User: The target is a SUKH-3 domain containing protein from Actinomycetes: MSAEAYHWPPEVTAHMTAAGWSPERRVDVSAWEEELSRTSGFRMHTAAARFLAEFGGLKVPEGPNEPGQQVASDEFDLDPLEGEKMRPYFQRVGRAAVGELYPIGSVAGGHALLAIDEAETVFMLFGDHCRRIGVGREAIANLILGRRPQ

The starting design is a 92-residue minibinder: MTEKEIEKIFKEHVKDAEKFALDMVNMVKARGDNATPEIFQVHKELHAGAFQRFMKKQIKEKGAEVNYKAVDKFTDKFFDKAAKKMVKEHLN

The two are predicted to dock like this:
């Protein structure tokens, strides 16, 4: 309840709507849960299930990349299977996470992975780095608008 | 599909395992002096996953249900072998 207080700026809402999102969007996560459990031993925690039920399966193009933006915005693909063999990697680099990281997708064609912890915090994993992006919907806004979390 | 039948399919795709392993090697080579053992392991895991998804597709296209334990076992076996070969041939 309290974790979902973030409201998108209208331009983020428009961007996500163009990518196939709607306020009522709910997708079945059970196939991802089953496959990632069987293949890699991931356990889909409540934060991951909630995030993926709303956003899983979306391919979101890069944001506008306007001058003065803090970081570049790249396309991201919210397909949790992108991280299916990466549980040991998540464990090595995910020390900042609350509980376990769960895969939720990738950025820039797979050059970085996206994962979510049990507190609904989204991280970007690249090389030996684990960078906090934001909580739930805030993370999506930050990816699209090229914002660094404070 | 039996574990033995799954292994037979993997044997038919040794060259595909090598293609994914070569892609891994090329990605590591592109890192130059930044290619630490840790970064190598990340790329190995990523490309093993890509090979596994490819093999699940091949098994499904033969009309078979995916035996996840066998697929995981043979992905690791066949990709590790292909990776060692491609490292030896292309990173010397």
């Amino acid at each position: 309840m309290s974790a979902e207080a973030y409201h998108w700026p209208p331009e983020v809402t428009a961007h996500m709507t163009a990518a196939g999102w709607s306020p009522e969007r709910r997708v079945d996560v059970s196939a991802w849960e089953e496959e990632l459990s069987r293949t890699s031993g991931f356990r889909m925690h409540t934060a991951a299930a909630r995030f993926l039920a709303e956003f899983g399966g979306l391919k979101v193009p890069e944001g506008p990349n306007e001058p003065g933006q803090q970081v570049a915005s790249d396309e991201f693909d919210l397909d949790p299977l992108e991280g299916e063999k990466m549980r040991p990697y998540f464990q090595r680099v995910g020390r900042a996470a609350v509980g376990e990281l769960y895969p939720i997708g990738s950025v820039a064609g797979g050059h970085a992975l996206l994962a979510i912890d049990e507190a609904e915090t989204v991280f970007m994993l690249f090389g030996d780095h684990c960078r906090r992006i934001g909580v739930g919907r805030e993370a999506i806004a930050n990816l699209i608008l090229g914002r660094r979390p404070q | 599909m039996t574990e033995k039948e799954i292994e037979k399919i993997f044997k038919e795709h040794v060259k595909d395992a090598e293609k994914f392993a070569l892609d891994m090697v090329n990605m590591v080579k592109a890192r130059g002096d930044n290619a630490t053992p840790e970064i190598f392991q990340v790329h190995k895991e990523l490309h093993a996953g890509a090979f596994q998804r490819f093999m699940k597709k091949q098994i499904k296209e033969k009309g078979a249900e995916v035996n996840y334990k066998a697929v995981d076992k043979f992905t690791d076996k066949f990709f590790d072998k292909a990776a060692k070969k491609m490292v030896k041939e292309h990173l010397n």

Where do they meet?

Advisor: All structures and binding changes here are computed predictions, not measurements. The binder mainly uses helix 2. Its V42, E45 and L46 cover a patch formed by target M86, Y89 and L113, while Q52, R53 and K56 face an acidic region around target E35 and E84. From helix 1, M27 rests on target H111. From helix 3, Y68 lies against target E35 and R38, and D72 and D76 pair with target K85.

User: Would K60R be a step backward for this binder?

Advisor: Yes, predicted binding worsens. K60, on helix 2, has no lasting contact with the target. Arginine keeps its charge, but the mutant cannot be placed reliably, so contacts don't explain the loss.

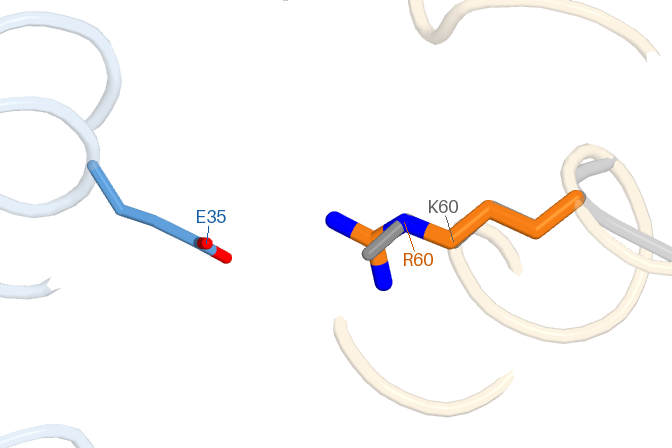
K60R overlaid on the starting pose near target E35, with the old side chain gray, the new one orange and target residues blue. Only one of the repeated predictions is pictured each time, with dashes for its possible hydrogen bonds; a bond that most other predictions lack is treated as absent in the text.

User: Should I expect G49Q, Q52S and D72Y together to leave binding intact, or change it?

Advisor: Expect a change for the worse. On helix 2, G49 grazes target K85 and Q52 hydrogen-bonds to target E84, while D72 on helix 3 forms a salt bridge with that same lysine. The mutant's position is uncertain. Crowding or lost polar contacts could be responsible, but no mutation can be singled out.

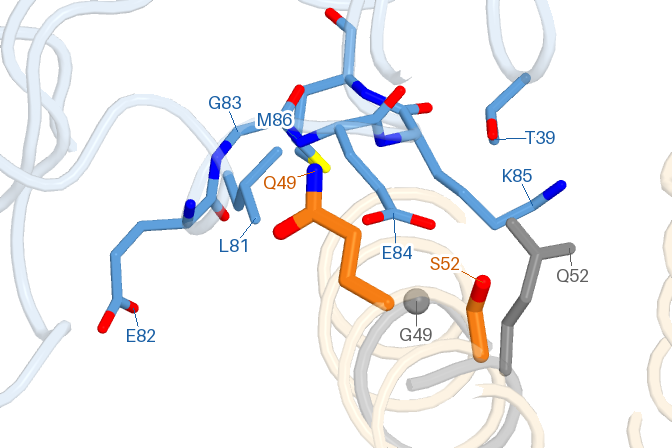
G49Q and Q52S overlaid on the starting pose, near target E84, K85 and M86.

User: Would the binder bind better or worse after E45N?

Advisor: Worse, the prediction suggests. E45 lies against target M86 and pairs with target R92. Asparagine is shorter and neutral, and may fit this spot less well, though there is no dependable structure to show why.

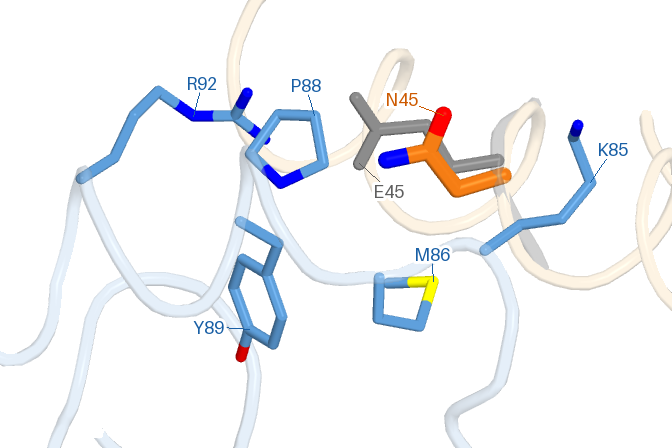
E45N on the starting pose, beside target M86, Y89 and R92.

User: Would R53E set the binder back?

Advisor: Yes, modelled binding weakens. R53 donates a hydrogen bond to the backbone of target L81. The new contacts are unresolved, but glutamate cannot donate that bond and would bring negative charge close to target E82 and E84.

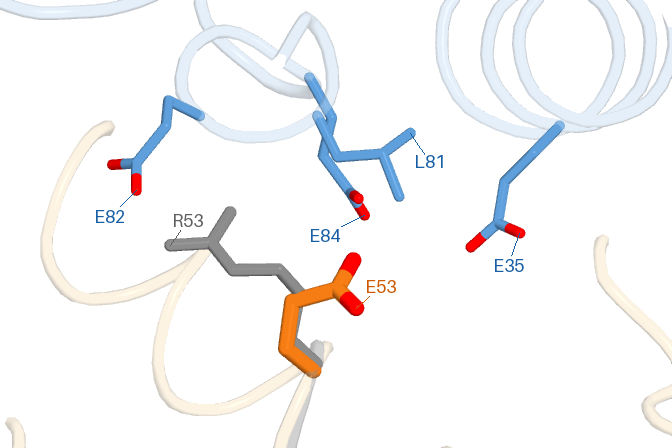
R53E on the starting pose, with target L81, E82 and E84.

User: Does E45V preserve binding, or alter it?

Advisor: It alters predicted binding for the worse. Valine offers a compact hydrophobic surface, but apparently that alone does not replace what glutamate does against target M86 and R92. Where this mutant sits is unclear.

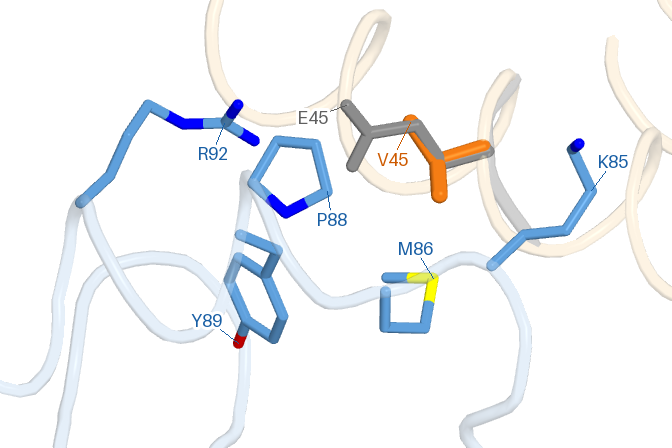
E45V superimposed on the starting pose, near target M86 and R92.

User: Is binding better or worse with E45T, L46M and E61A?

Advisor: Neither, it is predicted to be similar, so the starting design remains the current lead. All three lie on helix 2, where E45 contacts target M86 and R92, L46 touches target M86 and L113, and E61 has no regular partner. The new arrangement is uncertain, but a negative charge at binder position 45 seems dispensable, at least in this combination.

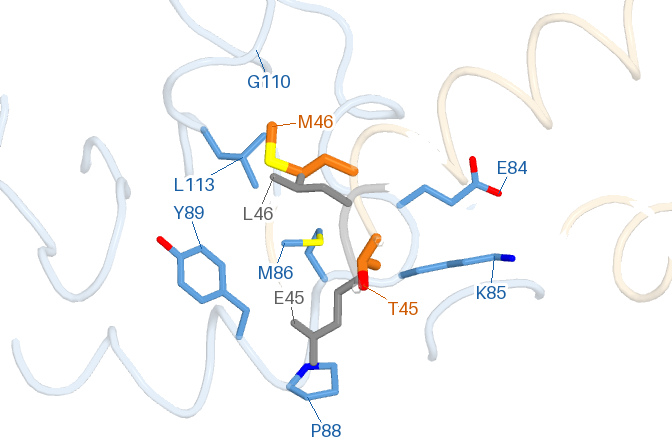
L46M and E45T among target M86, Y89, G110 and L113.

User: Would R53M be a step backward?

Advisor: Yes, computed binding declines. Methionine is long and flexible but cannot replace arginine's hydrogen bond to target L81. No trustworthy pose emerges, yet since neutral and acidic replacements both lose ground, this position probably benefits from a positively charged hydrogen-bond donor.

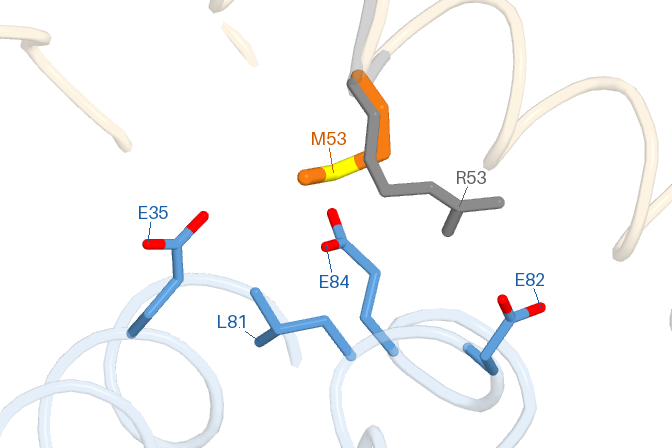
R53M overlaid on the starting pose, near target L81, E82 and E84.

User: Should I expect V42L to leave binding as it is, or change it?

Advisor: Expect it to weaken. V42 sits against the ring of target Y89. Leucine is also hydrophobic, but longer and differently branched, so shape may matter here. Without a reliable placement, that remains a guess.

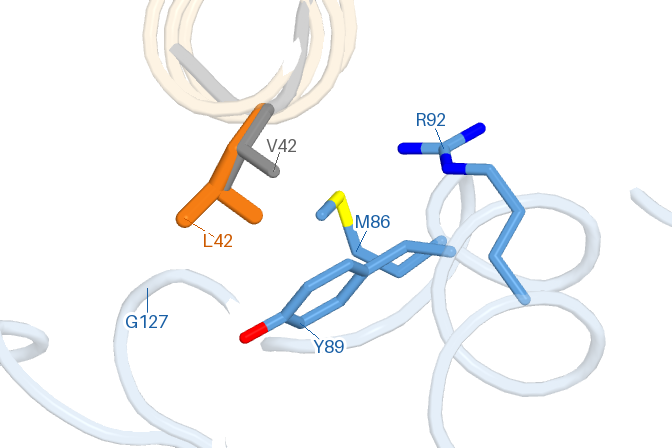
V42L on the starting pose, beside target M86, Y89 and G127.

User: Would the binder bind better or worse after A50R?

Advisor: Far better, by prediction. A50, on helix 2, makes no consistent contact. Arginine reaches across to form a salt bridge with target E82 and a hydrogen bond to the backbone of target G109, plausibly anchoring the middle of the helix.

Other contacts adjust. Binder M27 gains target G109 and G110, and V42 gains target M86, while L46, K56 and Y68 lose contacts with target L113, E84 and E35, respectively. This mutant becomes the current lead.

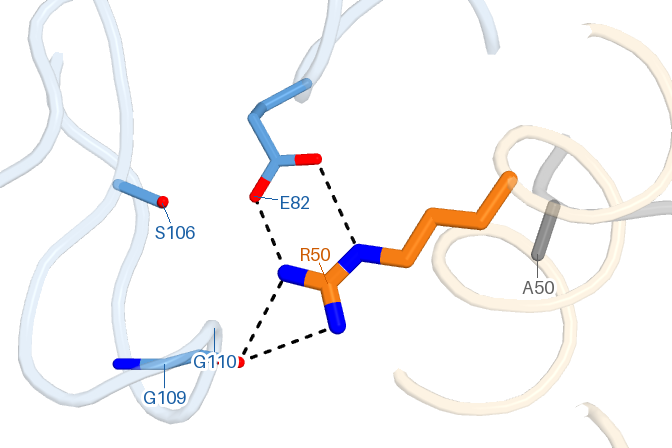
A50R with target E82, S106, G109 and G110.

User: With R50 in place, would K60R be a step backward?

Advisor: No, a predicted step forward. Where lysine has no stable partner, arginine forms a salt bridge with target E35. Binder Y68 also hydrogen-bonds to that glutamate and K56 engages target T39 and E84, although I39 and V42 let go of target G127 and M86.

The same mutation hurts the starting design, so perhaps R50 settles the helix where R60 can be useful. The current lead now carries both.

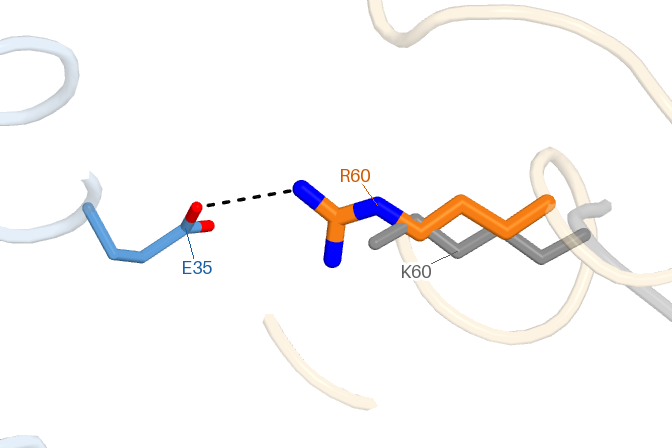
K60R beside target E35.

User: Should L46I leave binding intact, or change it?

Advisor: It leaves predicted binding about intact. In the current lead, L46 rests on target G110. Isoleucine touches target M86 and L113 instead, and binder Q52 gains a hydrogen bond to target K85. This looks like an even trade between hydrophobic side chains of equal size, and leucine stays.

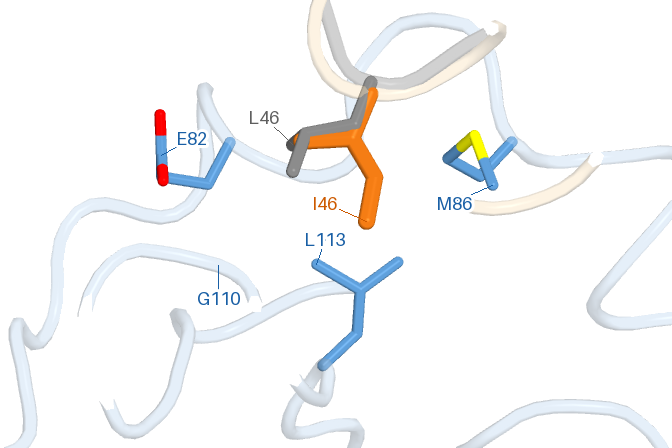
L46I among target M86, G110 and L113.

User: Is binding better or worse after L46F, Q52N and K56H?

Advisor: Far worse, as modelled. Phenylalanine trades target G110 for Y89, L113, F126 and G127, and the binder shifts. N52 loses glutamine's faint contacts. H56 has only a hydrogen bond to target E84, where lysine forms salt bridges with target E35 and E84 and bonds to T39.

Binder R31 and I39 pick up target D128, but M27 leaves target G110 and H111. The bulky ring may displace the helix while mostly neutral histidine weakens charge pairing, though their effects cannot be separated.

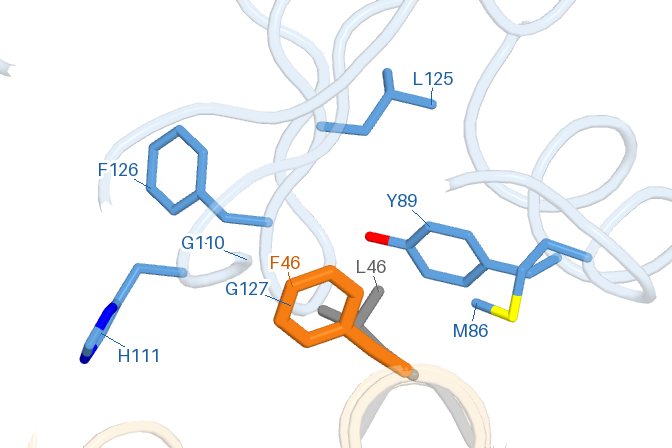
L46F with the old binder overlaid on the new pose, near target Y89, G110, F126 and G127.

User: Would L46R set the current lead back?

Advisor: Yes, predicted binding falls sharply. The mutant has no well-defined position on the target. Replacing leucine against target G110 probably forces a long, charged side chain into a snug, largely nonpolar space.

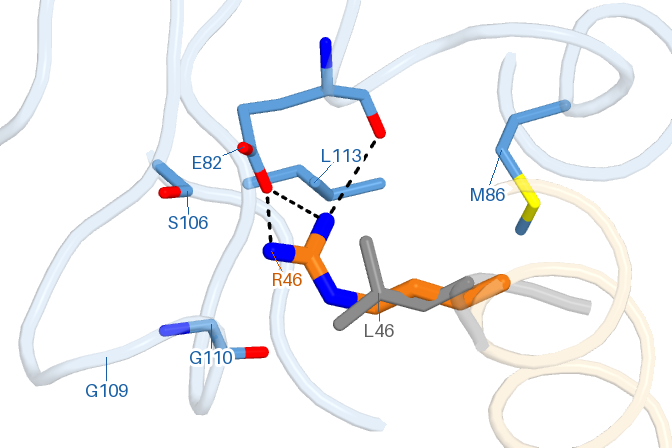
L46R near target E82, M86, G110 and L113.

User: Should I expect A30S, R31Y and E45T to preserve binding, or change it?

Advisor: Expect a change for the better. On helix 1, S30 gives up alanine's glancing touch on target H111. Y31 lies against that histidine, replacing arginine's hydrogen bond to it and contact with target F126. On helix 2, T45 touches target K85 as well as M86, whereas E45 in the current lead contacts only target M86. Target K85 also gains a hydrogen bond from binder Q52 and loses its salt bridge with D76.

Aromatic packing and threonine's compact, partly polar side chain may both help, but neither is isolated. All three mutations join the current lead.

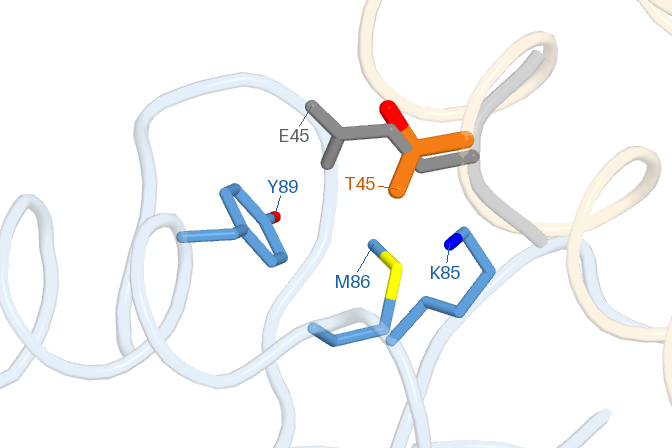
E45T beside target K85, M86 and Y89.

User: Would the binder bind better or worse after M27I, E38I and D72S?

Advisor: Worse, according to the prediction. I27 keeps target H111 but loses G110. On helix 2, I38 exchanges a salt bridge with target R92 for packing against target Y89, R92 and D128. S72 drops the salt bridge with target K85.

Binder L46 gains target E82 and M86, but Y31, A48 and K56 lose target H111, K85 and T39, respectively. The added packing may not repay the lost charge pairs, though the blame cannot be divided.

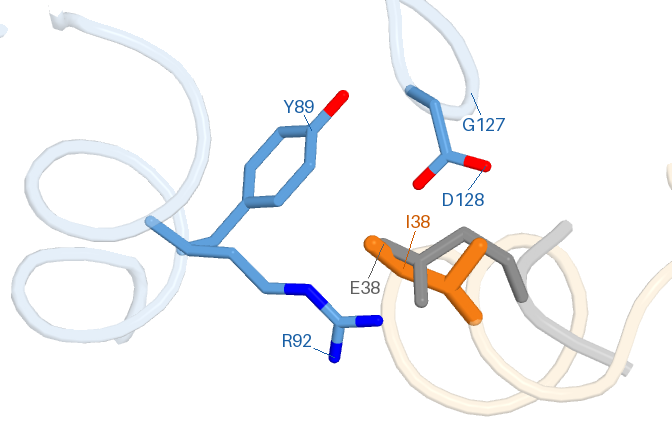
E38I with target Y89, R92, G127 and D128.

User: Which design comes out best overall?

Advisor: The one carrying A30S, R31Y, E45T, A50R and K60R. It is predicted to bind far better than the start, with a confidently modelled interface.

Its sequence is: MTEKEIEKIFKEHVKDAEKFALDMVNMVKSYGDNATPEIFQVHKTLHAGRFQRFMKKQIREKGAEVNYKAVDKFTDKFFDKAAKKMVKEHLN

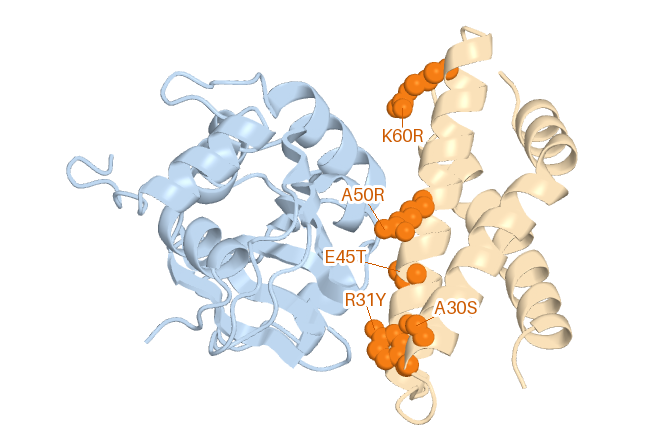
The final complex, with the target pale blue, the binder pale orange and side chains that differ from the start as orange spheres.

User: What does this target want from a binder?

Advisor: The predictions favor long, positive side chains along helix 2, facing the target's acidic region. R50 pairs with target E82 and bonds to the G109 backbone, R53 engages target L81, E82 and E84, and K56 bridges target E35 and E84. R60 also pairs with target E35, but helps only in the design that has R50.

Beside these, they favor modest side chains: V42 against target Y89, leucine or isoleucine at position 46, and, in the best combination, T45 against target K85 and M86. Around the edges, M27, Y31 and H43 meet target H111, Y68 lies on target E35 and R38, and acidic E38 and D72 pair with target R92 and K85.

They argue against acidic or nonpolar replacements for binder R53, arginine at 46 and, in the starting design, leucine at 42 or asparagine or valine at 45. They also disfavor the combinations that add hydrophobic packing while giving up salt bridges.